Designing a minibinder against cytidylate kinase

A phenylalanine on a helix near the C-terminus marks this site on cytidylate kinase from Candidatus Hakubella thermalkaliphila. Beside it runs the edge of a β-sheet, and charged and polar side chains lie around it. The binder is a miniprotein of 67 residues. Every structure and binding effect described here is predicted by computation, not measured.

Target sequence: MAVVTISRQKGSGGRILAHKLAKKLGYRCVGKDELLELSKKYGLLPKEFEAADERDPGFFVDDVEERYFIAMNKIIWKLAEEGDVVIIGRAGAAILQHFPHSYHIRVIAPVEDRIKRVSEKYNLSYQQATKEVERSDKNRAGYHRRIYKVEIDNPQLYDLVLNTPKLDIERTCDFLADSIKKSHARSQL

Starting binder sequence: MDILFVFHGIEWLNEKFSEEDKKKFLDFLKEYEKNIEVIIIYNGKTIDFKGKEAIEYFEKFFKGEIK

In silico complex, binder last:
């Protein structure tokens, strides 16, 4: 019984990898839609969730941003205690850094590949996709740095870093599912 | 680099992996040989292996020839 966190760059295929891995593990997969629904129990309106979700709060953390961070921390910790879950984004690796039986994965890809994937997925021009990728990268890095005082790209935050353009996702997920079941994740406990 | 493994200690691999599991792990490393990196973190120290060096390290480790 374990918890898996997936940190990903926009356009890297991390969400696809997370869903495939969760299926092979028989785990629940928790992403944006699930977190939005859970956040309602913590008093967040959908528009407040959307305004704060995975965004760099900047110099000032306002009330909505603070309630968002508190809610995400509580939700992610509760999901980890329940176990058998794959959690996508929201600094799960930082929140659960010392959680027993946790396994932290970061999914990356070269920026040009990510721009192409975002352009195709969202029907955006190359310029629009470039701006979206840059905005996402900056926001996620800022969220990690300002709220959790970690660098999102520090490999020591994770157990595995995957660069997806050439990766056989299906075979990799088969291997990871078997390995996660056997390792009991972070052996520090 | 396509895959970076980050191990926080490795002793558990010998304890938890069957001989079949060790073979699967080595085969996976060999499949990605030129594009794999392994970082092992133990007591604040870090060892970084790339490509064939990572494979050779784990072959010896599973045979008990190194710790």
């Amino acid at each position: 019984m374990a918890v898996v966190t997936i940190s990903r760059q926009k356009g890297s295929g991390g969400r696809i990898l997370a869903h495939k891995l969760a299926k092979k593990l028989g785990y629940r997969c928790v992403g944006k839609d699930e977190l939005l629904e859970l956040s309602k129990k913590y008093g967040l309106l959908p528009k407040e969730f959307e305004a704060a979700d995975e965004r760099d709060p900047g110099f000032f953390v306002d009330d909505v941003e603070e309630r968002y961070f508190i809610a995400m921390n509580k939700i992610i910790w509760k999901l980890a205690e329940e176990g058998d879950v794959v959690i996508i984004g929201r600094a799960g690796a930082a929140i659960l850094q010392h959680f027993p039986h946790s396994y932290h994965i970061r999914v990356i890809a070269p920026v040009e590949d990510r721009i192409k994937r975002v352009s195709e997925k969202y029907n955006l021009s190359y310029q629009q996709a470039t701006k979206e990728v840059e905005r996402s990268d900056k926001n996620r890095a800022g969220y990690h740095r300002r709220i959790y005082k970690v660098e999102i790209d520090n490999p020591q935050l994770y157990d595995l870093v995957l660069n997806t353009p050439k990766l056989d996702i299906e075979r990799t997920c088969d291997f990871l599912a078997d390995s996660i079941k056997k390792s009991h994740a972070r052996s520090q406990l | 680099m396509d895959i970076l493994f980050v191990f926080h200690g490795i002793e558990w691999l010998n304890e938890k992996f069957s001989e079949e599991d060790k073979k699967k792990f080595l085969d996976f490393l060999k499949e990605y040989e030129k594009n794999i990196e392994v970082i092992i973190i133990y007591n604040g120290k870090t060892i970084d292996f790339k490509g064939k060096e990572a494979i050779e390290y784990f072959e010896k480790f599973f045979k008990g020839e190194i710790k």

In the starting model, the binder's first strand pairs with the target's sheet, with backbone hydrogen bonds from binder D2, L4 and V6 to target N163, V161 and D159, respectively. Binder F5 rests against target L160 and the phenylalanine, F175. The binder's second helix also covers F175, using F25 and F28, and forms salt bridges from D21 to target K182 and from E31 to target R171. Each round mutates the best design so far and is judged against it.

Round 1. Were the binder to take on D21→F and I41→R, the predicted result would be a loss of binding. Binder D21, in the second helix, pairs with target K182, although it also sits near the like charge of target D178. Phenylalanine removes both the attraction and the repulsion. Binder I41, in the second strand, lies against target Q156, and arginine puts a long, charged chain in its place. The variant has no reliable placement on the target, so either mutation could be responsible. Neither is kept.

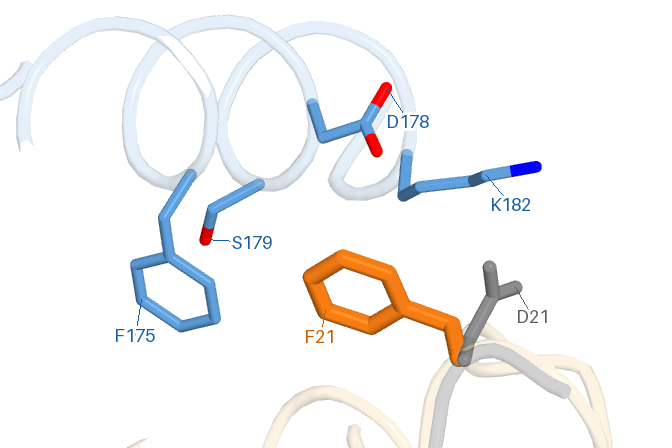
D21→F near target F175, D178, S179 and K182, with the old side chain in gray, the new one in orange and target residues in blue. Only one of the repeated predictions is pictured each time, with dashes for its possible hydrogen bonds; the discussion ignores those that don't recur across predictions.

Round 2. The L4→K mutant looks, in prediction, like a large step backward. Binder L4 lies in the middle of the pairing strand, where its backbone bonds to target V161 and its side chain rests on the same residue. With lysine, the complex cannot be modelled with confidence. Lysine has the same backbone groups as leucine, so the likely trouble is the side chain, which brings a charge to a nonpolar contact. L4 stays.

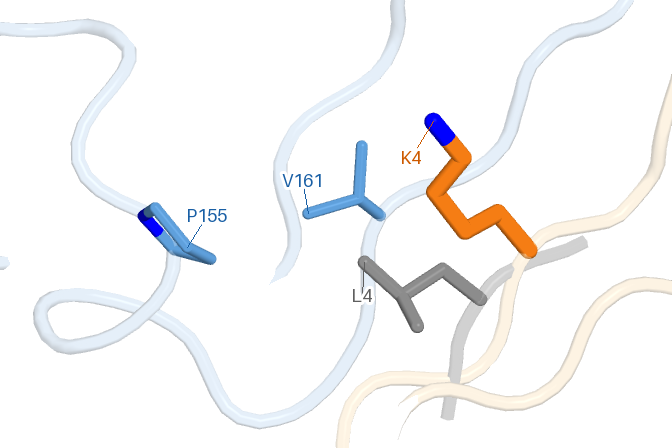
L4→K beside target P155 and V161.

Round 3. In the modelled complex, the L4→F variant binds far less favorably than the best design so far. Phenylalanine is hydrophobic like leucine, yet no dependable arrangement replaces the original contact with target V161. Nonpolar character alone is evidently not enough. A broad, rigid ring may fit poorly where the two backbones must approach closely, and the mutation is dropped.

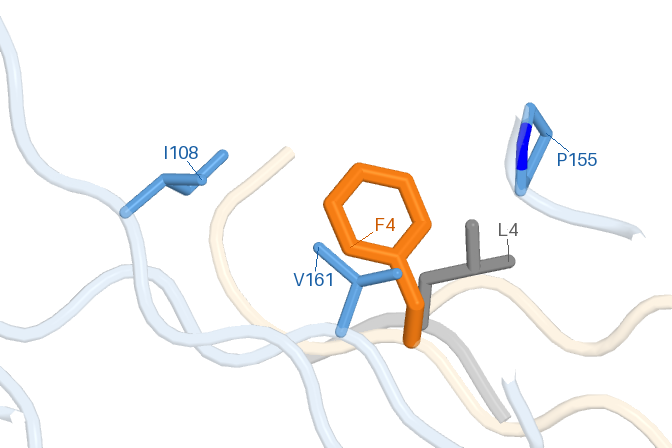
L4→F, laid onto the earlier design's pose, with target I108, P155 and V161.

Round 4. K16→S, applied to this binder, yields a tighter predicted binder of the target. K16, in the binder's first helix, only grazes target K182, and the serine makes no lasting contact. Elsewhere, binder F28 gains contact with target R171 and binder Y32 forms a hydrogen bond to target T172, while binder F25 leaves target F175. Removing a positive charge near K182 may relieve repulsion and let the binder settle differently. S16 is carried forward.

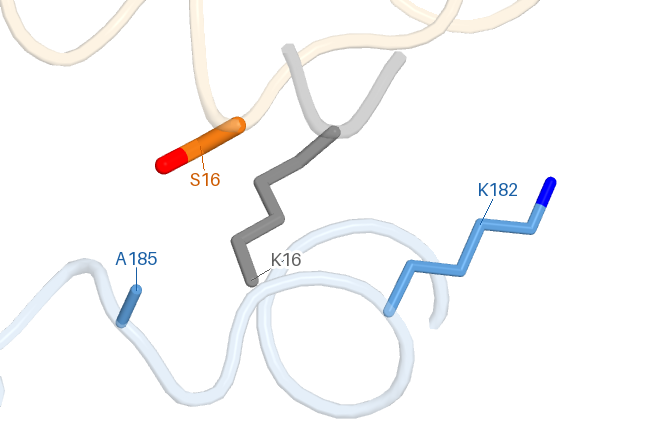
K16→S near target K182 and A185.

Round 5. Were the binder to take on E31→K, the expected result would be a severe loss of binding. Binder E31, in the second helix, forms a salt bridge with target R171. Lysine would remove that attraction and bring two positive groups together, a plausible reason why the variant finds no convincing position on the target. E31 is retained.

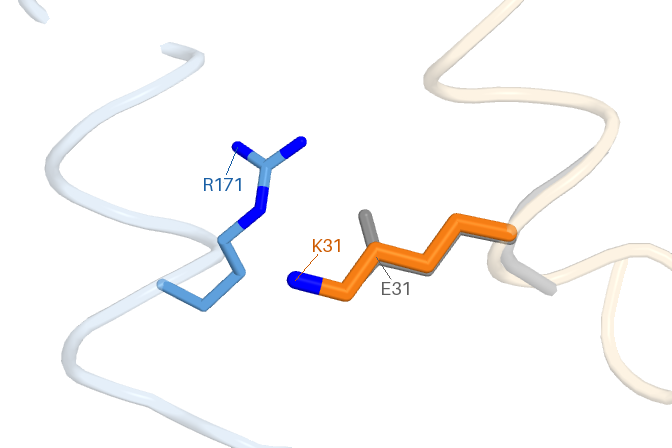
E31→K, laid onto the earlier design's pose, with target R171.

Round 6. The mutant combining L4→M, V6→F and E20→D is predicted to be a major setback. Binder L4 rests on target V161, while binder V6 lies against target P155 and D159 and bonds to the backbone of D159. Binder E20, in the second helix, merely brushes target K182. The variant's placement is uncertain and no mutation can be singled out. The strand is the natural suspect, since it receives both a more flexible chain and a ring in place of a compact valine. All three are discarded.

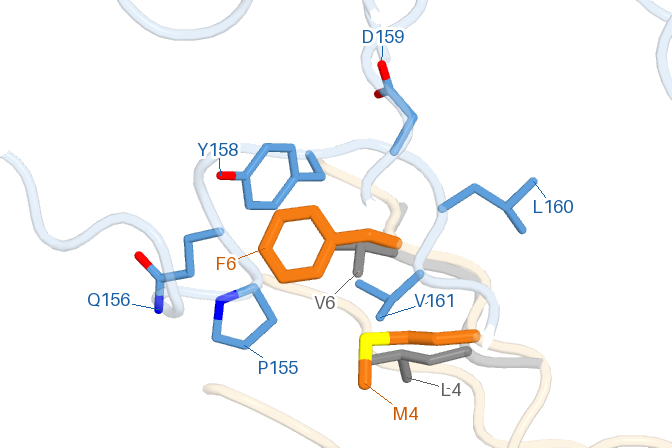
V6→F and L4→M, laid onto the earlier design's pose, with target P155, Q156, Y158, D159, L160 and V161.

Round 7. In the computed complex, the Y32→S variant binds much less favorably than the best design so far. Binder Y32, in the second helix, lays its ring on target L167 and forms a hydrogen bond to target T172. No trustworthy pose emerges with serine. It keeps a hydroxyl but has neither the reach nor the nonpolar surface of tyrosine, which probably explains the loss. Y32 stays.

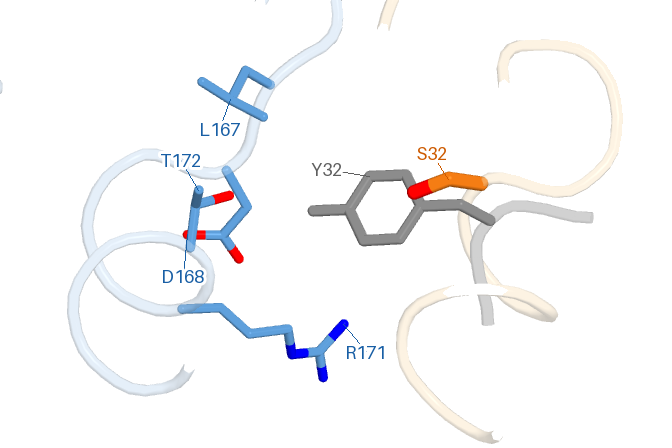
Y32→S among target L167, D168, R171 and T172.

Round 8. Applying F17→Y gives a binder that is predicted to hold the target more tightly. Binder F17, in the loop after the first helix, lightly touches target S183 and R186, and the tyrosine touches S179 and R186 just as lightly. A hydroxyl may suit these polar neighbors, though it forms no steady hydrogen bond with them. Binder F25 returns to target F175, and binder Y32 loses its bond to T172, so that bond appears dispensable. Y17 is carried forward.

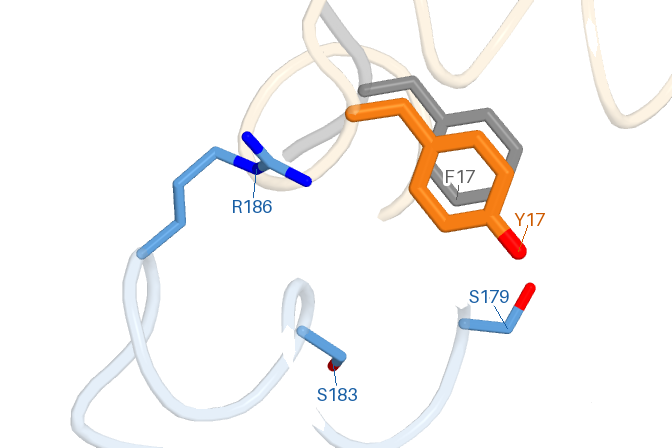
F17→Y near target S179, S183 and R186.

Round 9. Were the binder to take on E11→D, predicted binding would be essentially unchanged. Position 11, in the binder's first helix, makes no sustained contact with the target as either residue. Shortening a side chain there while preserving its charge gives the interface little to respond to. The best design so far keeps E11.

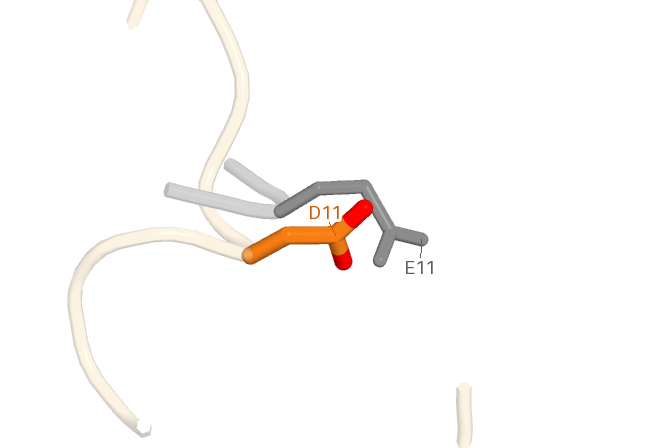
E11→D, with no target residue close enough to be drawn.

Round 10. The mutant carrying L4→A, D21→T and I39→F looks like a large step backward in the prediction. Alanine removes most of the side chain that binder L4 lays on target V161, and threonine cannot supply the salt bridge from binder D21 to target K182. Phenylalanine enlarges binder I39, a second-strand residue that skims target P155. The docking becomes too uncertain to show which change matters most, and none is adopted.

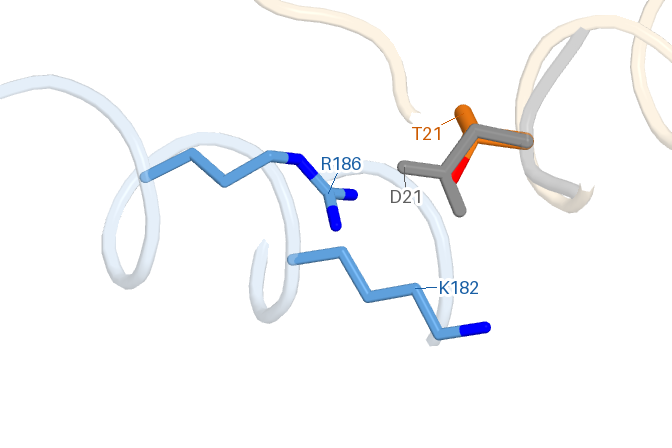
D21→T, laid onto the earlier design's pose, with target K182 and R186.

Round 11. In the modelled complex, the variant with I41→L, D48→N and F49→L binds more favorably than the best design so far. Binder L41 rests on target Q156 as the isoleucine did, while positions 48 and 49, in the binder's third strand, have no steady target contact before or after. Binder I39 now sits firmly against target P155, and binder W12 picks up a contact with target S183. The group may subtly adjust how the binder's sheet and first helix meet the target, but the credit cannot be divided. All three are carried forward.

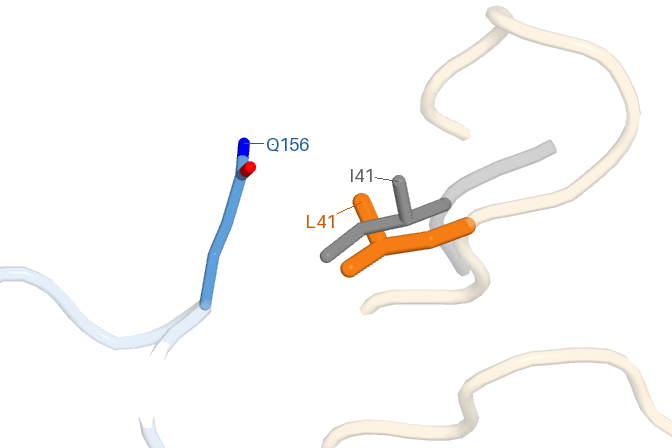
I41→L beside target Q156.

Round 12. I36→V and Y42→R, applied together, yield a tighter binder according to the prediction. Both positions lie in the binder's second strand. One loses a methylene group and the other trades an aromatic ring for a positive charge, but neither engages the target steadily in either form. The contacts do not explain this gain. Both mutations are kept.

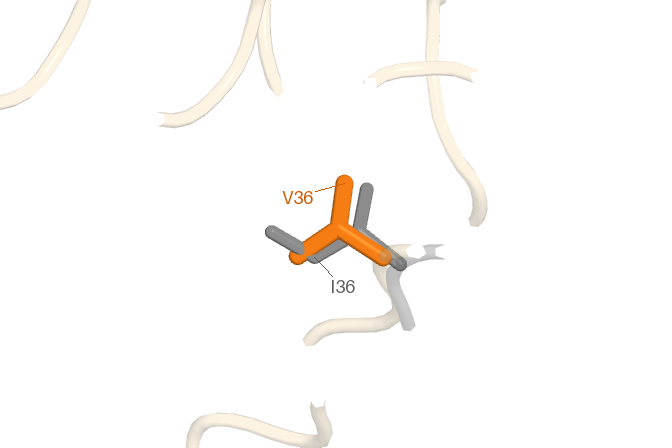
I36→V, with no target residue close enough to be drawn.

Round 13. Were the binder to take on F5→Y, S16→G and T46→I, the computed result would be a large loss of binding. Binder F5 touches both target L160 and F175, whereas tyrosine retains only L160, perhaps because its hydroxyl fits this nonpolar patch poorly. Binder S16 by now forms a hydrogen bond to target H184, which is lost with glycine. Position 46, in the third strand, hardly touches target Q156 either way.

Binder H8 also loses a bond to the backbone of Q156, and binder F28 leaves target R171, although binder Y32 regains its bond to T172. Positions 5 and 16 are both plausible causes, and the whole set is dropped.

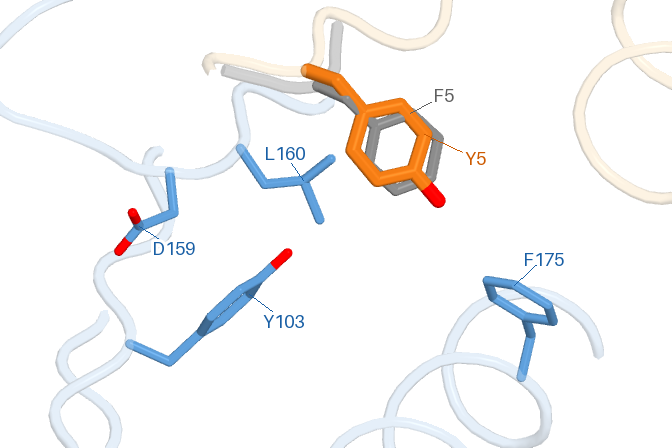
F5→Y among target Y103, D159, L160 and F175.

Round 14. The double mutant L4→F and L41→I looks much worse in prediction. Binder L4 rests on target V161 and binder L41 on target Q156, and the variant offers no credible pose in which to follow either contact. Isoleucine at 41 was compatible with a well-defined complex in earlier designs, whereas L4→F alone disrupted it in round 3. The ring at position 4 is therefore the likelier cause. Both leucines stay.

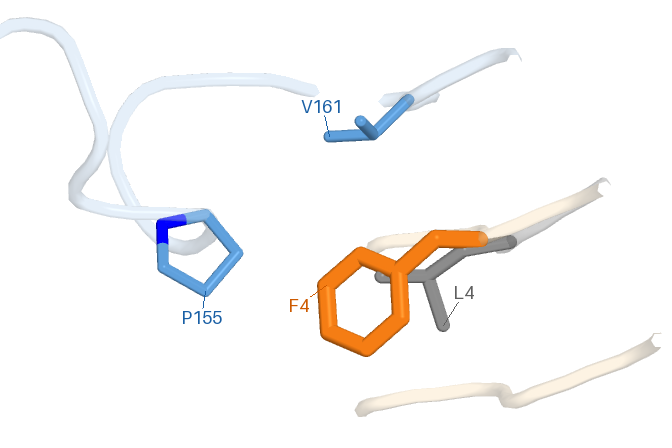
L4→F beside target P155 and V161.

Round 15. In the computed complex, the F5→H variant binds far less favorably than the best design so far. Histidine preserves a flat ring but puts polar nitrogens where binder F5 meets target L160 and F175. The binder's position becomes uncertain, suggesting that this patch needs a nonpolar surface as well as a ring's shape. F5 is retained.

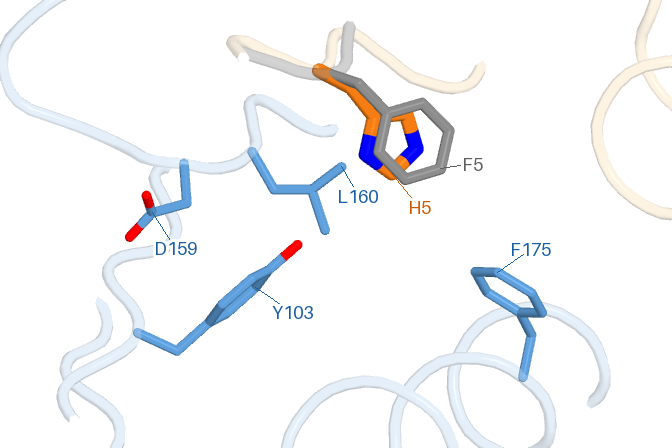
F5→H, laid onto the earlier design's pose, with target Y103, D159, L160 and F175.

Round 16. F5→M, applied to this binder, yields a looser predicted binder, though the loss is milder than with histidine. Methionine still reaches target L160 but gives up F175, and a salt bridge from binder K24 to target D178 also disappears. A flexible, nonpolar chain seems to do part of the job, without the broad face that lets phenylalanine touch both residues. The mutation is not kept.

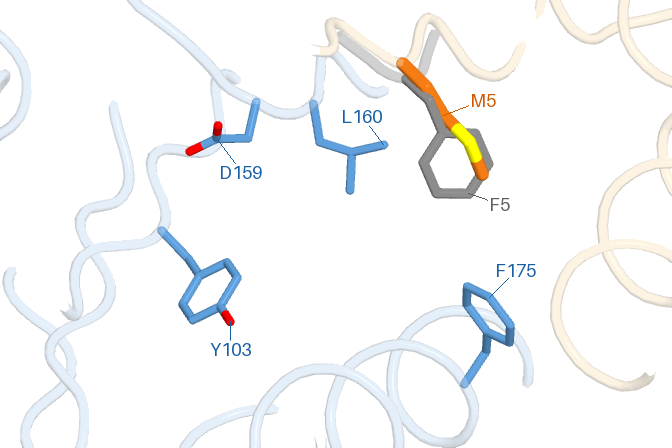
F5→M among target Y103, D159, L160 and F175.

Round 17. Were the binder to take on M1→V, F5→A and V6→M, the prediction would be a steep loss of binding. Binder M1 meets target N163 through a backbone hydrogen bond, which valine could in principle preserve. Alanine strips away the ring that contacts target L160 and F175, and methionine replaces the strand-favoring valine beside target P155 and D159. No reliable complex results. The other mutations at position 5 make the missing ring a likely contributor, though it is not isolated here. None of the three is adopted.

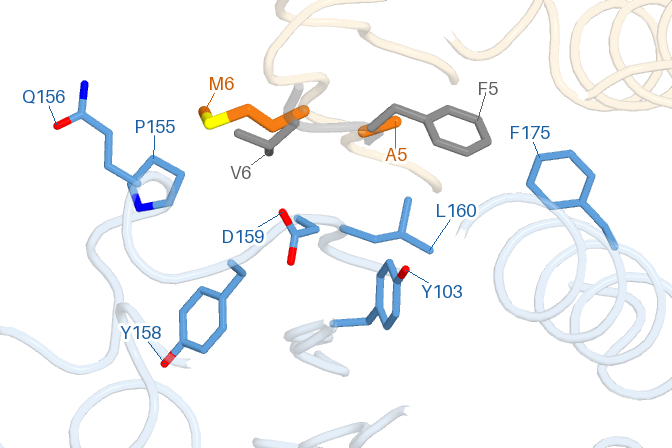
V6→M and F5→A with target Y103, P155, Q156, Y158, D159, L160 and F175.

The best design overall is the one from round 12, which carries K16→S, F17→Y, I36→V, I41→L, Y42→R, D48→N and F49→L. It is predicted to bind far better than the starting design, and its interface is modelled with confidence.

Final binder sequence: MDILFVFHGIEWLNESYSEEDKKKFLDFLKEYEKNVEVIILRNGKTINLKGKEAIEYFEKFFKGEIK

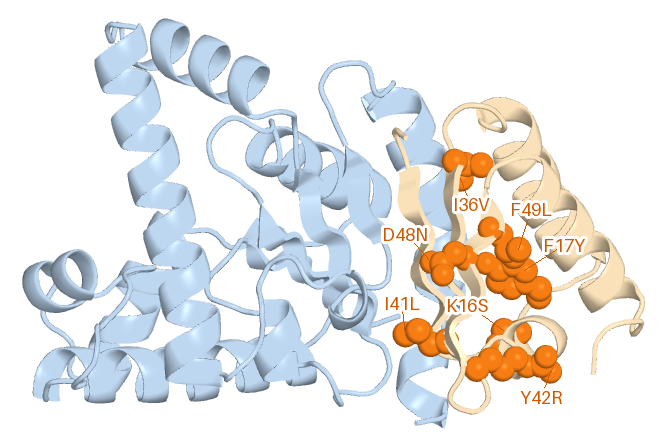
The whole final complex, with the target in pale blue, the binder in pale orange and the side chains that differ from the start as orange spheres.

For this target, the predictions favor a binder strand that pairs with the backbone of target D159, V161 and N163 and presents well-fitted nonpolar side chains. Leucine is preferred at binder position 4, against target V161, where lysine and phenylalanine each fare very poorly. Phenylalanine is preferred at position 5, spanning target L160 and F175, where polar rings and smaller or flexible chains are best avoided. Binder I3 and V6 complete the strand's packing, although neither is tested alone.

On the binder's second helix, the predictions favor an acid at position 31 facing target R171 and a large side chain such as tyrosine at 32, which in the final model also lies against R171. Binder F28 covers target R171, T172 and F175, while D21 and K24 complement target K182 and D178, though their individual worth is not established.

Around this core, the models favor serine over lysine at binder position 16 and tyrosine over phenylalanine at 17. Binder W12 rests on the target's C-terminal residues, and the aliphatic I39 and L41 meet target P155 and Q156. The predicted gains all come from the rim or from beyond the contact surface, with the pairing strand and the charge opposite R171 left intact.